# Reading the interface between a minibinder and Dps

## How the starting design sat

The target was Dps, a bacterial non-specific DNA-binding protein, and the binder was a helical miniprotein of 74 residues.

Target sequence: MKTPNIGISAENRQAIADQLSKILADEFVLYSRTLNFHWNIEGPDFYSVHLYLETLYQEQQVVVDTVAEKIRAIGHYVPATLKDYSQLTHLTEKTKGKNDSQSIFAELLEDHESIIVFLREEIKPIADKWKADGISDYITGLMEQHEKTAWMLRSHLK

Starting design: GAEREAFLRRVLRRTIEVMDEVMDAYEAAGDDDARRDELLELARELFSIAFRGPSEERLDEVERRLERIREAAQ

Structure prediction before any mutation:
């Protein structure tokens, strides 16, 4: 792989790649969990929730690809196995959860909030410590996207 | 069928768009508790529209209420 000459040191590109790989794993696991809920939703609100979850996983698919391409742009290979993602993610995969809309939205809210916290922690180091202002700008927008989804999910709790 | 699904998709997409606007207004309201409470009420109504009683007429009303809140904040 050819070393990029973009004003970011090899050490800083490694640090950025490590954190982006964790973000990628979280987004991929979120995508997988959202698919599970889309496929398995039960209840009187099935159709509406099924369609809403479709909008979410479609957005998440775009996010996954974008984060992976950012890793490639700084000269690193992308972790791309399910084993990699399960080891890197901060999210918990539950295998025996309930499939009603209240339970699904509560689990997704926890996932989105966990991702928001991690993204918020990374914005300043990526820009200031590792000198990747463009990536940090992207991460800020991604965090805001998650905040909007979390707000929608949180609204069901009332 | 296909007509029902198309209706649900249309209502859902509009609801998400309006919810984003409500969230933006909520953040802009700062510590104005009355405005924030009214915006939370709109968010609950949007949730009901999306998942319990899809209706373009209900969405139109939420949009009108949101516009009035925005105008009062200027």
């Amino acid at each position: 792989m050819k070393t990029p000459n973009i004003g970011i040191s090899a050490e800083n590109r490694q640090a950025i790649a490590d954190q982006l790989s964790k973000i990628l794993a979280d987004e991929f696991v979120l995508y997988s969990r959202t698919l599970n809920f889309h496929w398995n939703i039960e209840g009187p609100d099935f159709y509406s929730v099924h369609l809403y979850l479709e909008t979410l996983y479609q957005e998440q698919q775009v996010v996954v690809d974008t984060v992976a391409e950012k890793i490639r742009a700084i000269g690193h290979y992308v972790p791309a196995t399910l084993k990699d993602y399960s080891q890197l993610t901060h999210l918990t995969e539950k295998t025996k959860g309930k499939n009603d809309s209240q339970s699904i939205f509560a689990e997704l809210l926890e996932d989105h909030e966990s991702i928001i916290v991690f993204l918020r922690e990374e914005i300043k180091p990526i820009a200031d410590k590792w000198k990747a202002d463009g990536i940090s700008d992207y991460i800020t927008g991604l965090m805001e996207q998650h905040e909007k989804t979390a707000w929608m999910l949180r609204s069901h709790l009332k | 069928g296909a007509e029902r699904e198309a209706f649900l998709r249309r209502v859902l997409r509009r609801t998400i768009e309006v919810m984003d606007e409500v969230m933006d207004a909520y953040e802009a309201a700062g510590d104005d508790d009355a405005r924030r409470d009214e915006l939370l009420e709109l968010a609950r109504e949007l949730f009901s529209i999306a998942f319990r009683g899809p209706s373009e007429e209900r969405l139109d009303e939420v949009e009108r209420r949101l516009e009035r809140i925005r105008e009062a904040a200027q």

Helix 1 of the binder ran from the target's Tyr47, Leu51 and Tyr52 to its Lys148, Trp151 and Met152. Helix 2 lay alongside, reaching the target's Ser48, Phe105, Trp151 and His156. The contacts were mostly nonpolar, with a salt bridge between binder Arg9 and target Glu54.

All structures and outcomes here were computed from models of the interface, and none was measured. Each round made replacements in the template, meaning the best design so far.

## Beside the target's Leu51 and Phe105

Round 1 combined Leu12Val, Phe47Ser and Ala50Lys. Binder Leu12 had rested on the target's Leu51 and Tyr52, Phe47 had touched its Phe105 and His156, and the backbone of Ala50 had hydrogen-bonded to its Ser48. The prediction was that this variant would lose much of its affinity, so the template stayed. The binder could not be placed reliably, leaving no new contacts to read and no way to single out a cause.

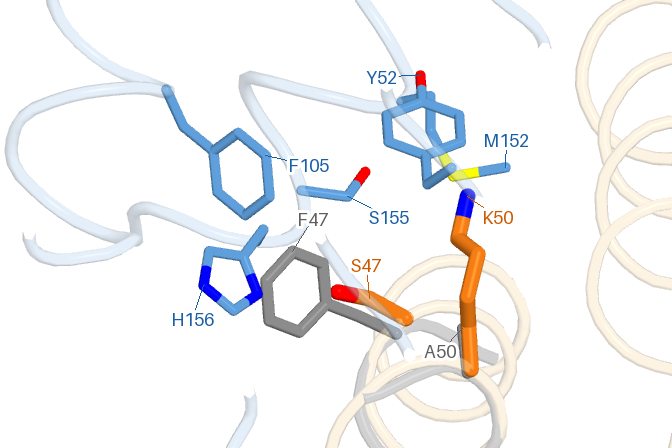
Binder replacements Phe47Ser and Ala50Lys near target Tyr52, Phe105, Met152, Ser155 and His156, with old side chains gray, new ones orange and target residues blue. These views use one predicted model apiece and draw its polar contacts as dashes; the discussion ignores those that don't recur across predictions.

Round 2 tried Leu12Phe alone, at the same contact with target Leu51 and Tyr52. Its predicted affinity seemed lower than the template's, and it was dropped. Again the position of the binder was uncertain. Phenylalanine is hydrophobic like leucine, but its larger, rigid ring may have fitted poorly here.

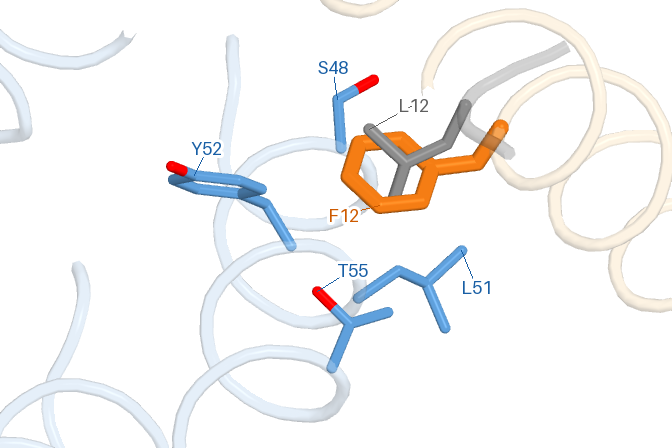
Leu12Phe beside target Ser48, Leu51, Tyr52 and Thr55.

## Around the target's Trp151 and His156

Round 3 brought together Ile16Leu, Met23Phe and Ala43Gly. Binder Ile16 had touched target Tyr52, Met23 had lain against Glu147, Lys148 and Trp151, and Ala43 had also met Trp151. With these replacements, the binder was expected to bind more tightly, and it became the template. Leu16 kept Tyr52 and added target Thr55 and Met152, Phe23 kept the methionine's partners, and Gly43 only grazed target Trp151 and Ser155. Binder Asp24 also formed a salt bridge with target Lys148. Wider packing at 16 or an aromatic ring beside the tryptophan could have helped, but their effects were not separated.

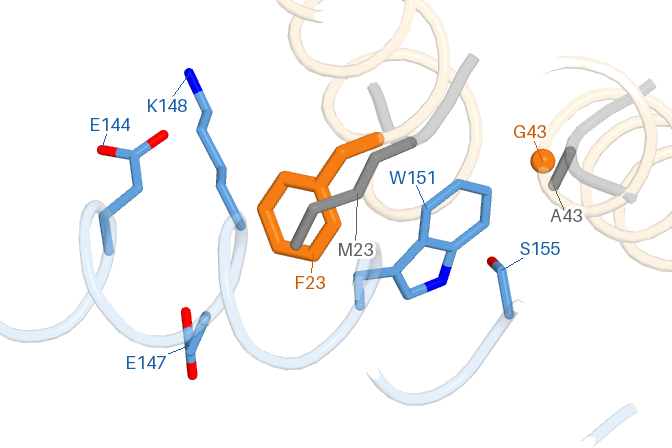
Met23Phe and Ala43Gly with target Glu144, Glu147, Lys148, Trp151 and Ser155.

Round 4 made Phe47Ala, removing the binder ring that touched target Phe105 and His156. Against the template, this variant ranked far higher for predicted binding and was carried forward. Ala47 sat against target Ser155 and His156, and binder Phe51 now reached His156 too, although Val22 lost touch with target Trp151. The ring had probably crowded this spot, and a methyl group may have let helix 2 settle better. A residue can make contacts and still be in the way.

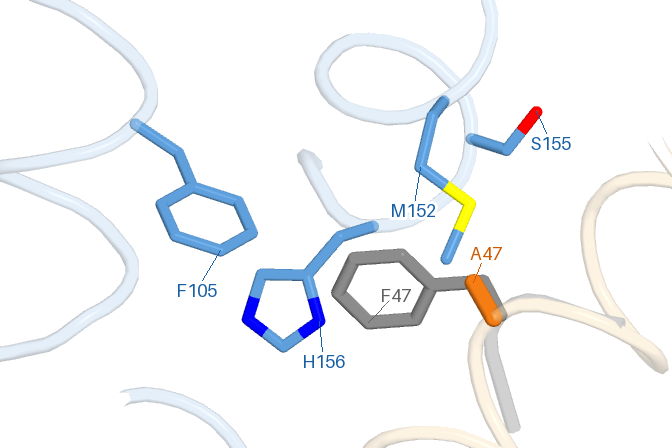
Phe47Ala among target Phe105, Met152, Ser155 and His156.

Round 5 tested Phe23Ala, where the binder's ring spanned target Glu147, Lys148 and Trp151. The models indicated that this variant would lose affinity, and Phe23 stayed. Alanine touched only Trp151. An unfavorable approach between binder Asp24 and target Glu144 disappeared, but that evidently did not make up for the lost packing.

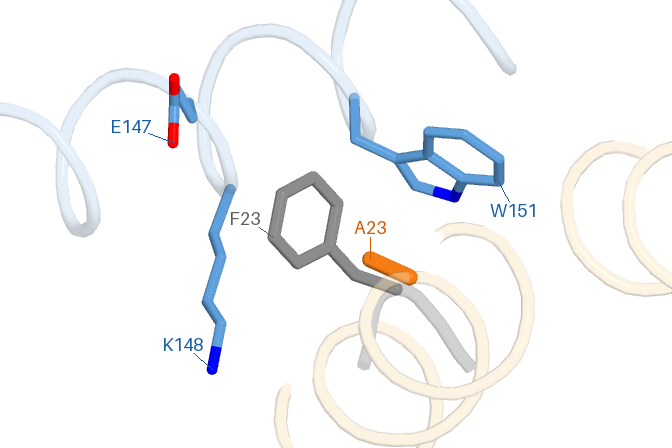
Phe23Ala facing target Glu147, Lys148 and Trp151.

## The patch around the target's Tyr52

Round 6 paired Glu5Leu with Leu12Phe. Binder Glu5 had only brushed target Tyr47, while Leu12 lay on Leu51 and Tyr52. Affinity appeared far lower than the template's in the prediction, and neither replacement was kept. Leu5 packed against target Tyr47 and Leu51, and Phe12 retained the leucine's partners, but binder Leu16 lost target Met152. The ring may have displaced helix 1, which would agree with round 2, though Leu5 could also have contributed.

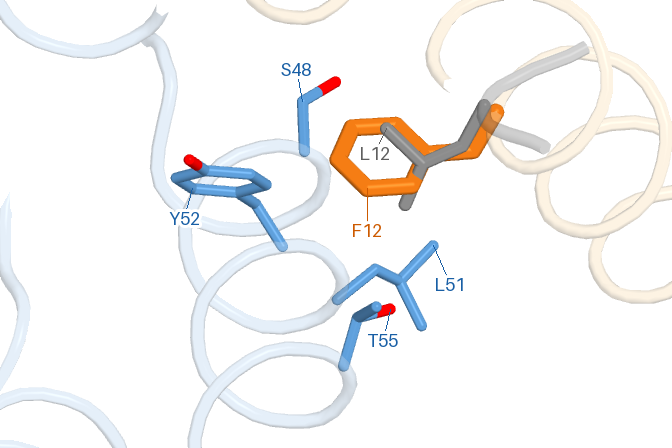
Leu12Phe against target Ser48, Leu51, Tyr52 and Thr55.

Round 7 made Phe51Met. This binder ring had been nested among the target's Ser48, Val49, Tyr52, Phe105, Met152 and His156. With methionine there, the binder was expected to bind much less tightly, so the template stood. Met51 lost target Ser48 and Val49, the backbone hydrogen bond from binder Ala50 vanished, and Leu16 shifted from target Met152 to Thr55. A slim, flexible chain probably could not fill this partly aromatic pocket as a flat ring did.

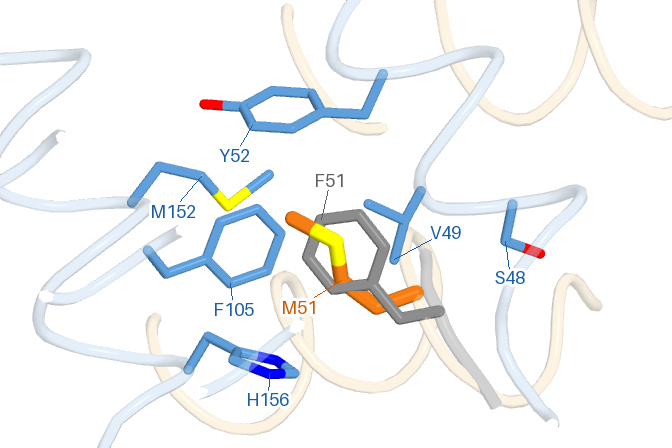
Phe51Met within target Ser48, Val49, Tyr52, Phe105, Met152 and His156.

## Along the target helix from Glu147 to His156

Round 8 reversed a charge with Arg44Glu, at a binder residue that only skimmed target Ser155. It ranked below the template for computed binding and was set aside. Glutamate made the same faint contact, so the contacts did not explain the loss.

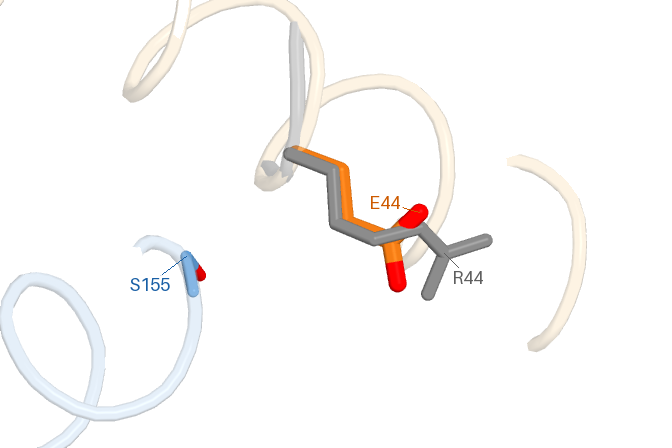
Arg44Glu near target Ser155.

Round 9 combined Ala47Phe and Arg70Glu. Binder Ala47 had touched target Ser155 and His156, while Arg70, in helix 3, had no lasting contact with Dps. This variant, the prediction said, would lose a great deal of affinity, and it was discarded. Phe47 returned to target Phe105 and His156, binder Phe51 lost His156, and Glu70 stayed clear of the target. This mirrored round 4, making the restored ring the likelier cause.

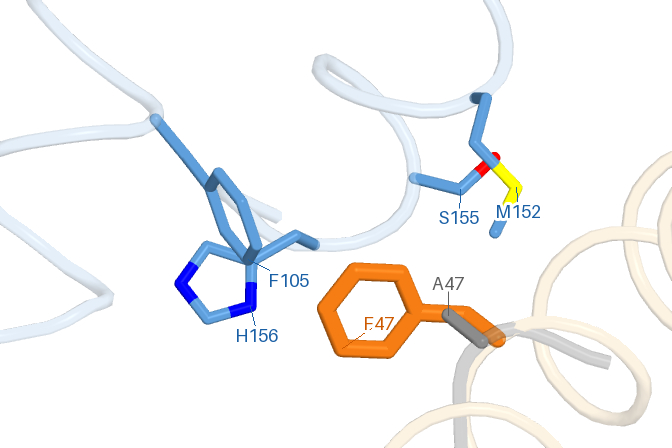
Ala47Phe among target Phe105, Met152, Ser155 and His156.

Round 10 tried Tyr26Ile, where the binder's tyrosine leaned on target Trp151. The modelled affinity seemed lower than the template's, and Tyr26 stayed. Isoleucine still touched Trp151, and binder Val22 regained contact with it. A broad aromatic ring may nevertheless have suited the tryptophan better than a short, branched chain.

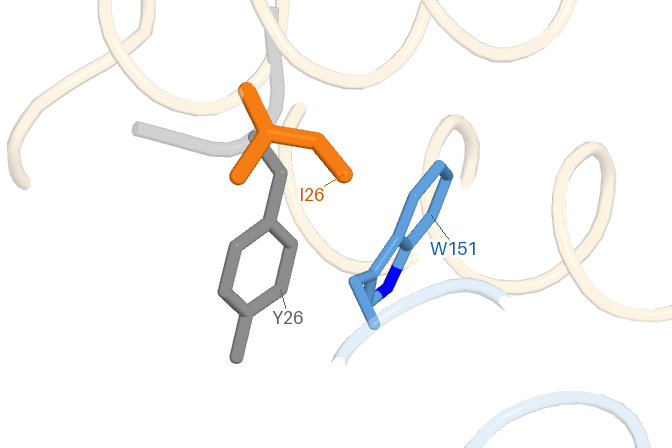
Tyr26Ile beside target Trp151.

Round 11 introduced Asp20Ser, Phe23Met and Ala47Gln. Binder Asp20 had lain against target Lys148, Phe23 against Glu147, Lys148 and Trp151, and Ala47 against Ser155 and His156. With this set, binding was expected to be far weaker, and the template was unchanged. Ser20 hydrogen-bonded to Lys148 and Gln47 to His156, but Met23 lost Glu147. Binder Leu16 and Met19 also lost target Met152 and Trp151, respectively. The new hydrogen bonds apparently did not repay the disturbed packing, though no single replacement could be blamed.

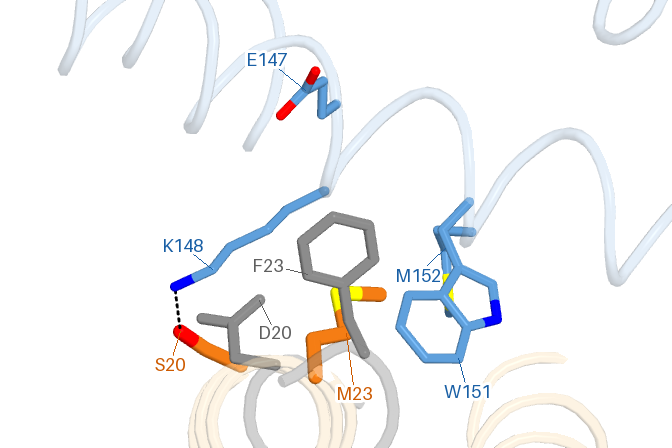
Phe23Met and Asp20Ser with target Glu147, Lys148, Trp151 and Met152.

Round 12 made Ala47Ile alone, at the binder's contact with target Ser155 and His156. Measured against nothing but the template's own prediction, it ranked far lower for binding and was dropped. Isoleucine added target Met152, but binder Ala50 lost its backbone hydrogen bond to target Ser48. Bulk at 47 again seemed to push helix 2 out of place, even without a ring.

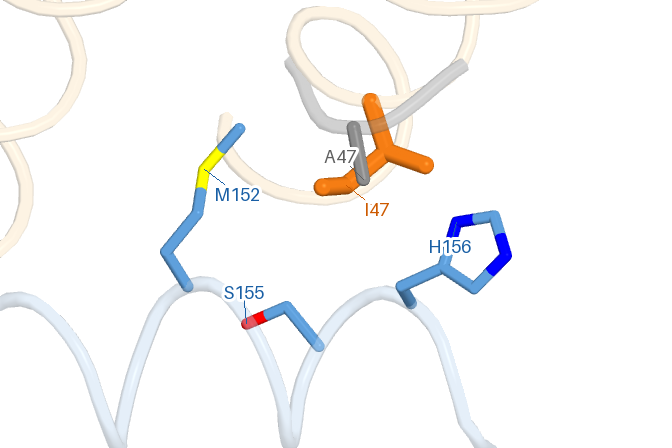
Ala47Ile against target Met152, Ser155 and His156.

## The target's Tyr47 and the margins of the site

Round 13 paired Leu8Tyr with Arg52Gly. In the template, binder Leu8 touched target Tyr47, and Arg52 made only glancing contact with target Asp45 and His156. The models suggested that this variant would gain affinity, and it became the new template. Tyr8 covered both Tyr47 and Leu51 of the target, Gly52 made no persistent contact, and binder Val22 returned to target Trp151. The ring may have covered this hydrophobic edge better, or removing the arginine may have helped; neither was tested alone.

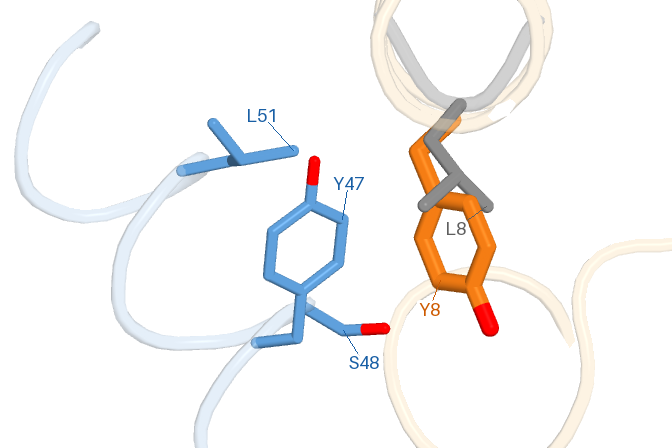
Leu8Tyr beside target Tyr47, Ser48 and Leu51.

Round 14 combined Tyr8Thr, Leu12Phe and Leu16Met along helix 1. Binder Tyr8 had touched target Tyr47 and Leu51, Leu12 had touched Leu51 and Tyr52, and Leu16 had touched Tyr52 and Met152. Predicted affinity appeared far below the template's, and the set was rejected. Thr8 reached only Tyr47, while Phe12 and Met16 kept their predecessors' partners. Less coverage at 8 and crowding at 12 were both plausible causes.

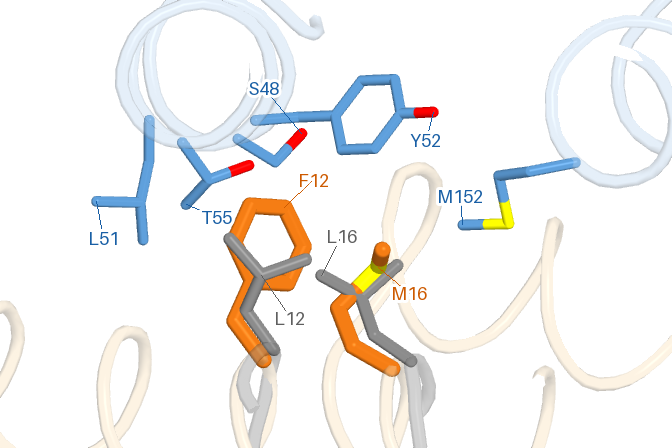
Leu12Phe and Leu16Met with target Ser48, Leu51, Tyr52, Thr55 and Met152.

Round 15 restored starting residues through Tyr8Leu, Phe23Met and Gly52Arg. Binder Tyr8 had covered target Tyr47 and Leu51, Phe23 had spanned Glu147, Lys148 and Trp151, and Gly52 had no regular partner. With these reversions, the binder was expected to bind less tightly, so the template held. Leu8 kept the tyrosine's partners, Met23 lost Glu147, and Arg52 brushed target Gln102 and His156. The salt bridge to target Lys148 passed from binder Asp24 to Asp20. The result fitted a preference for rings at 8 and 23 without isolating either.

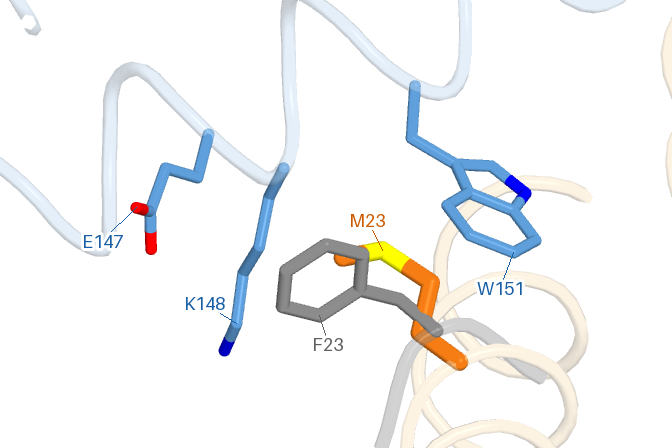
Phe23Met facing target Glu147, Lys148 and Trp151.

Round 16 made Ser48Asp in the binder, at a position with no stable target contact. It ranked about level with the template for predicted binding, and the template was retained. Aspartate found no partner either, which probably explained why the added charge mattered so little.

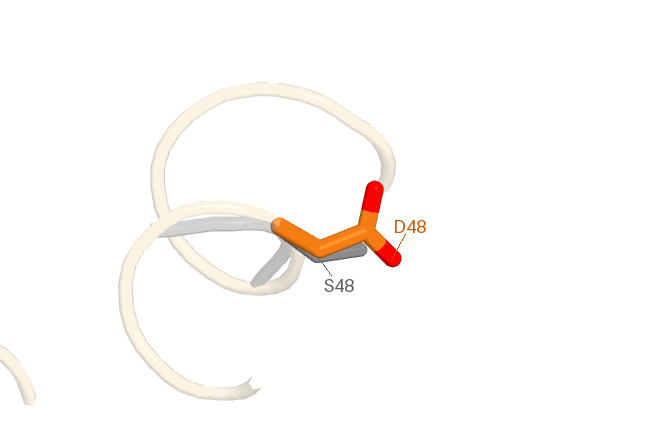
Binder replacement Ser48Asp, with no target residue close enough to be drawn.

## What Dps asks of a binder

The best design came from round 13 and carried Leu8Tyr, Ile16Leu, Met23Phe, Ala43Gly, Phe47Ala and Arg52Gly. Its interface was modelled with confidence, and its predicted binding was far better than that of the starting design.

Final sequence: GAEREAFYRRVLRRTLEVMDEVFDAYEAAGDDDARRDELLELGRELASIAFGGPSEERLDEVERRLERIREAAQ

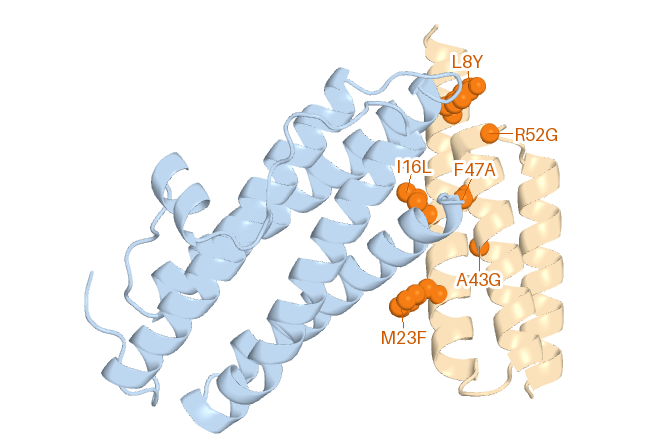
The whole final complex, with the target pale blue, the binder pale orange and the side chains that differ from the start as orange spheres.

The predictions favored aromatic rings at binder position 51, in the pocket beside target Tyr52 and Phe105, and at 23 and 26, against target Trp151. They favored alanine at binder position 47, facing target Ser155 and His156, and leucine over phenylalanine at 12. Tyr8 and Leu16 extended the packing, though each improved the design only alongside other replacements. Around this core, the best design held salt bridges from Arg9 to target Glu54 and from Asp24 to target Lys148, plus the backbone hydrogen bond from Ala50 to target Ser48.

The predictions argued against bulk at binder position 47, phenylalanine at 12, glutamate at 44, and giving up the rings at 23, 26 or 51. Above all, they favored side chains sized to their places: large where Dps offered a pocket or an aromatic face, and small where it seemed to leave little room.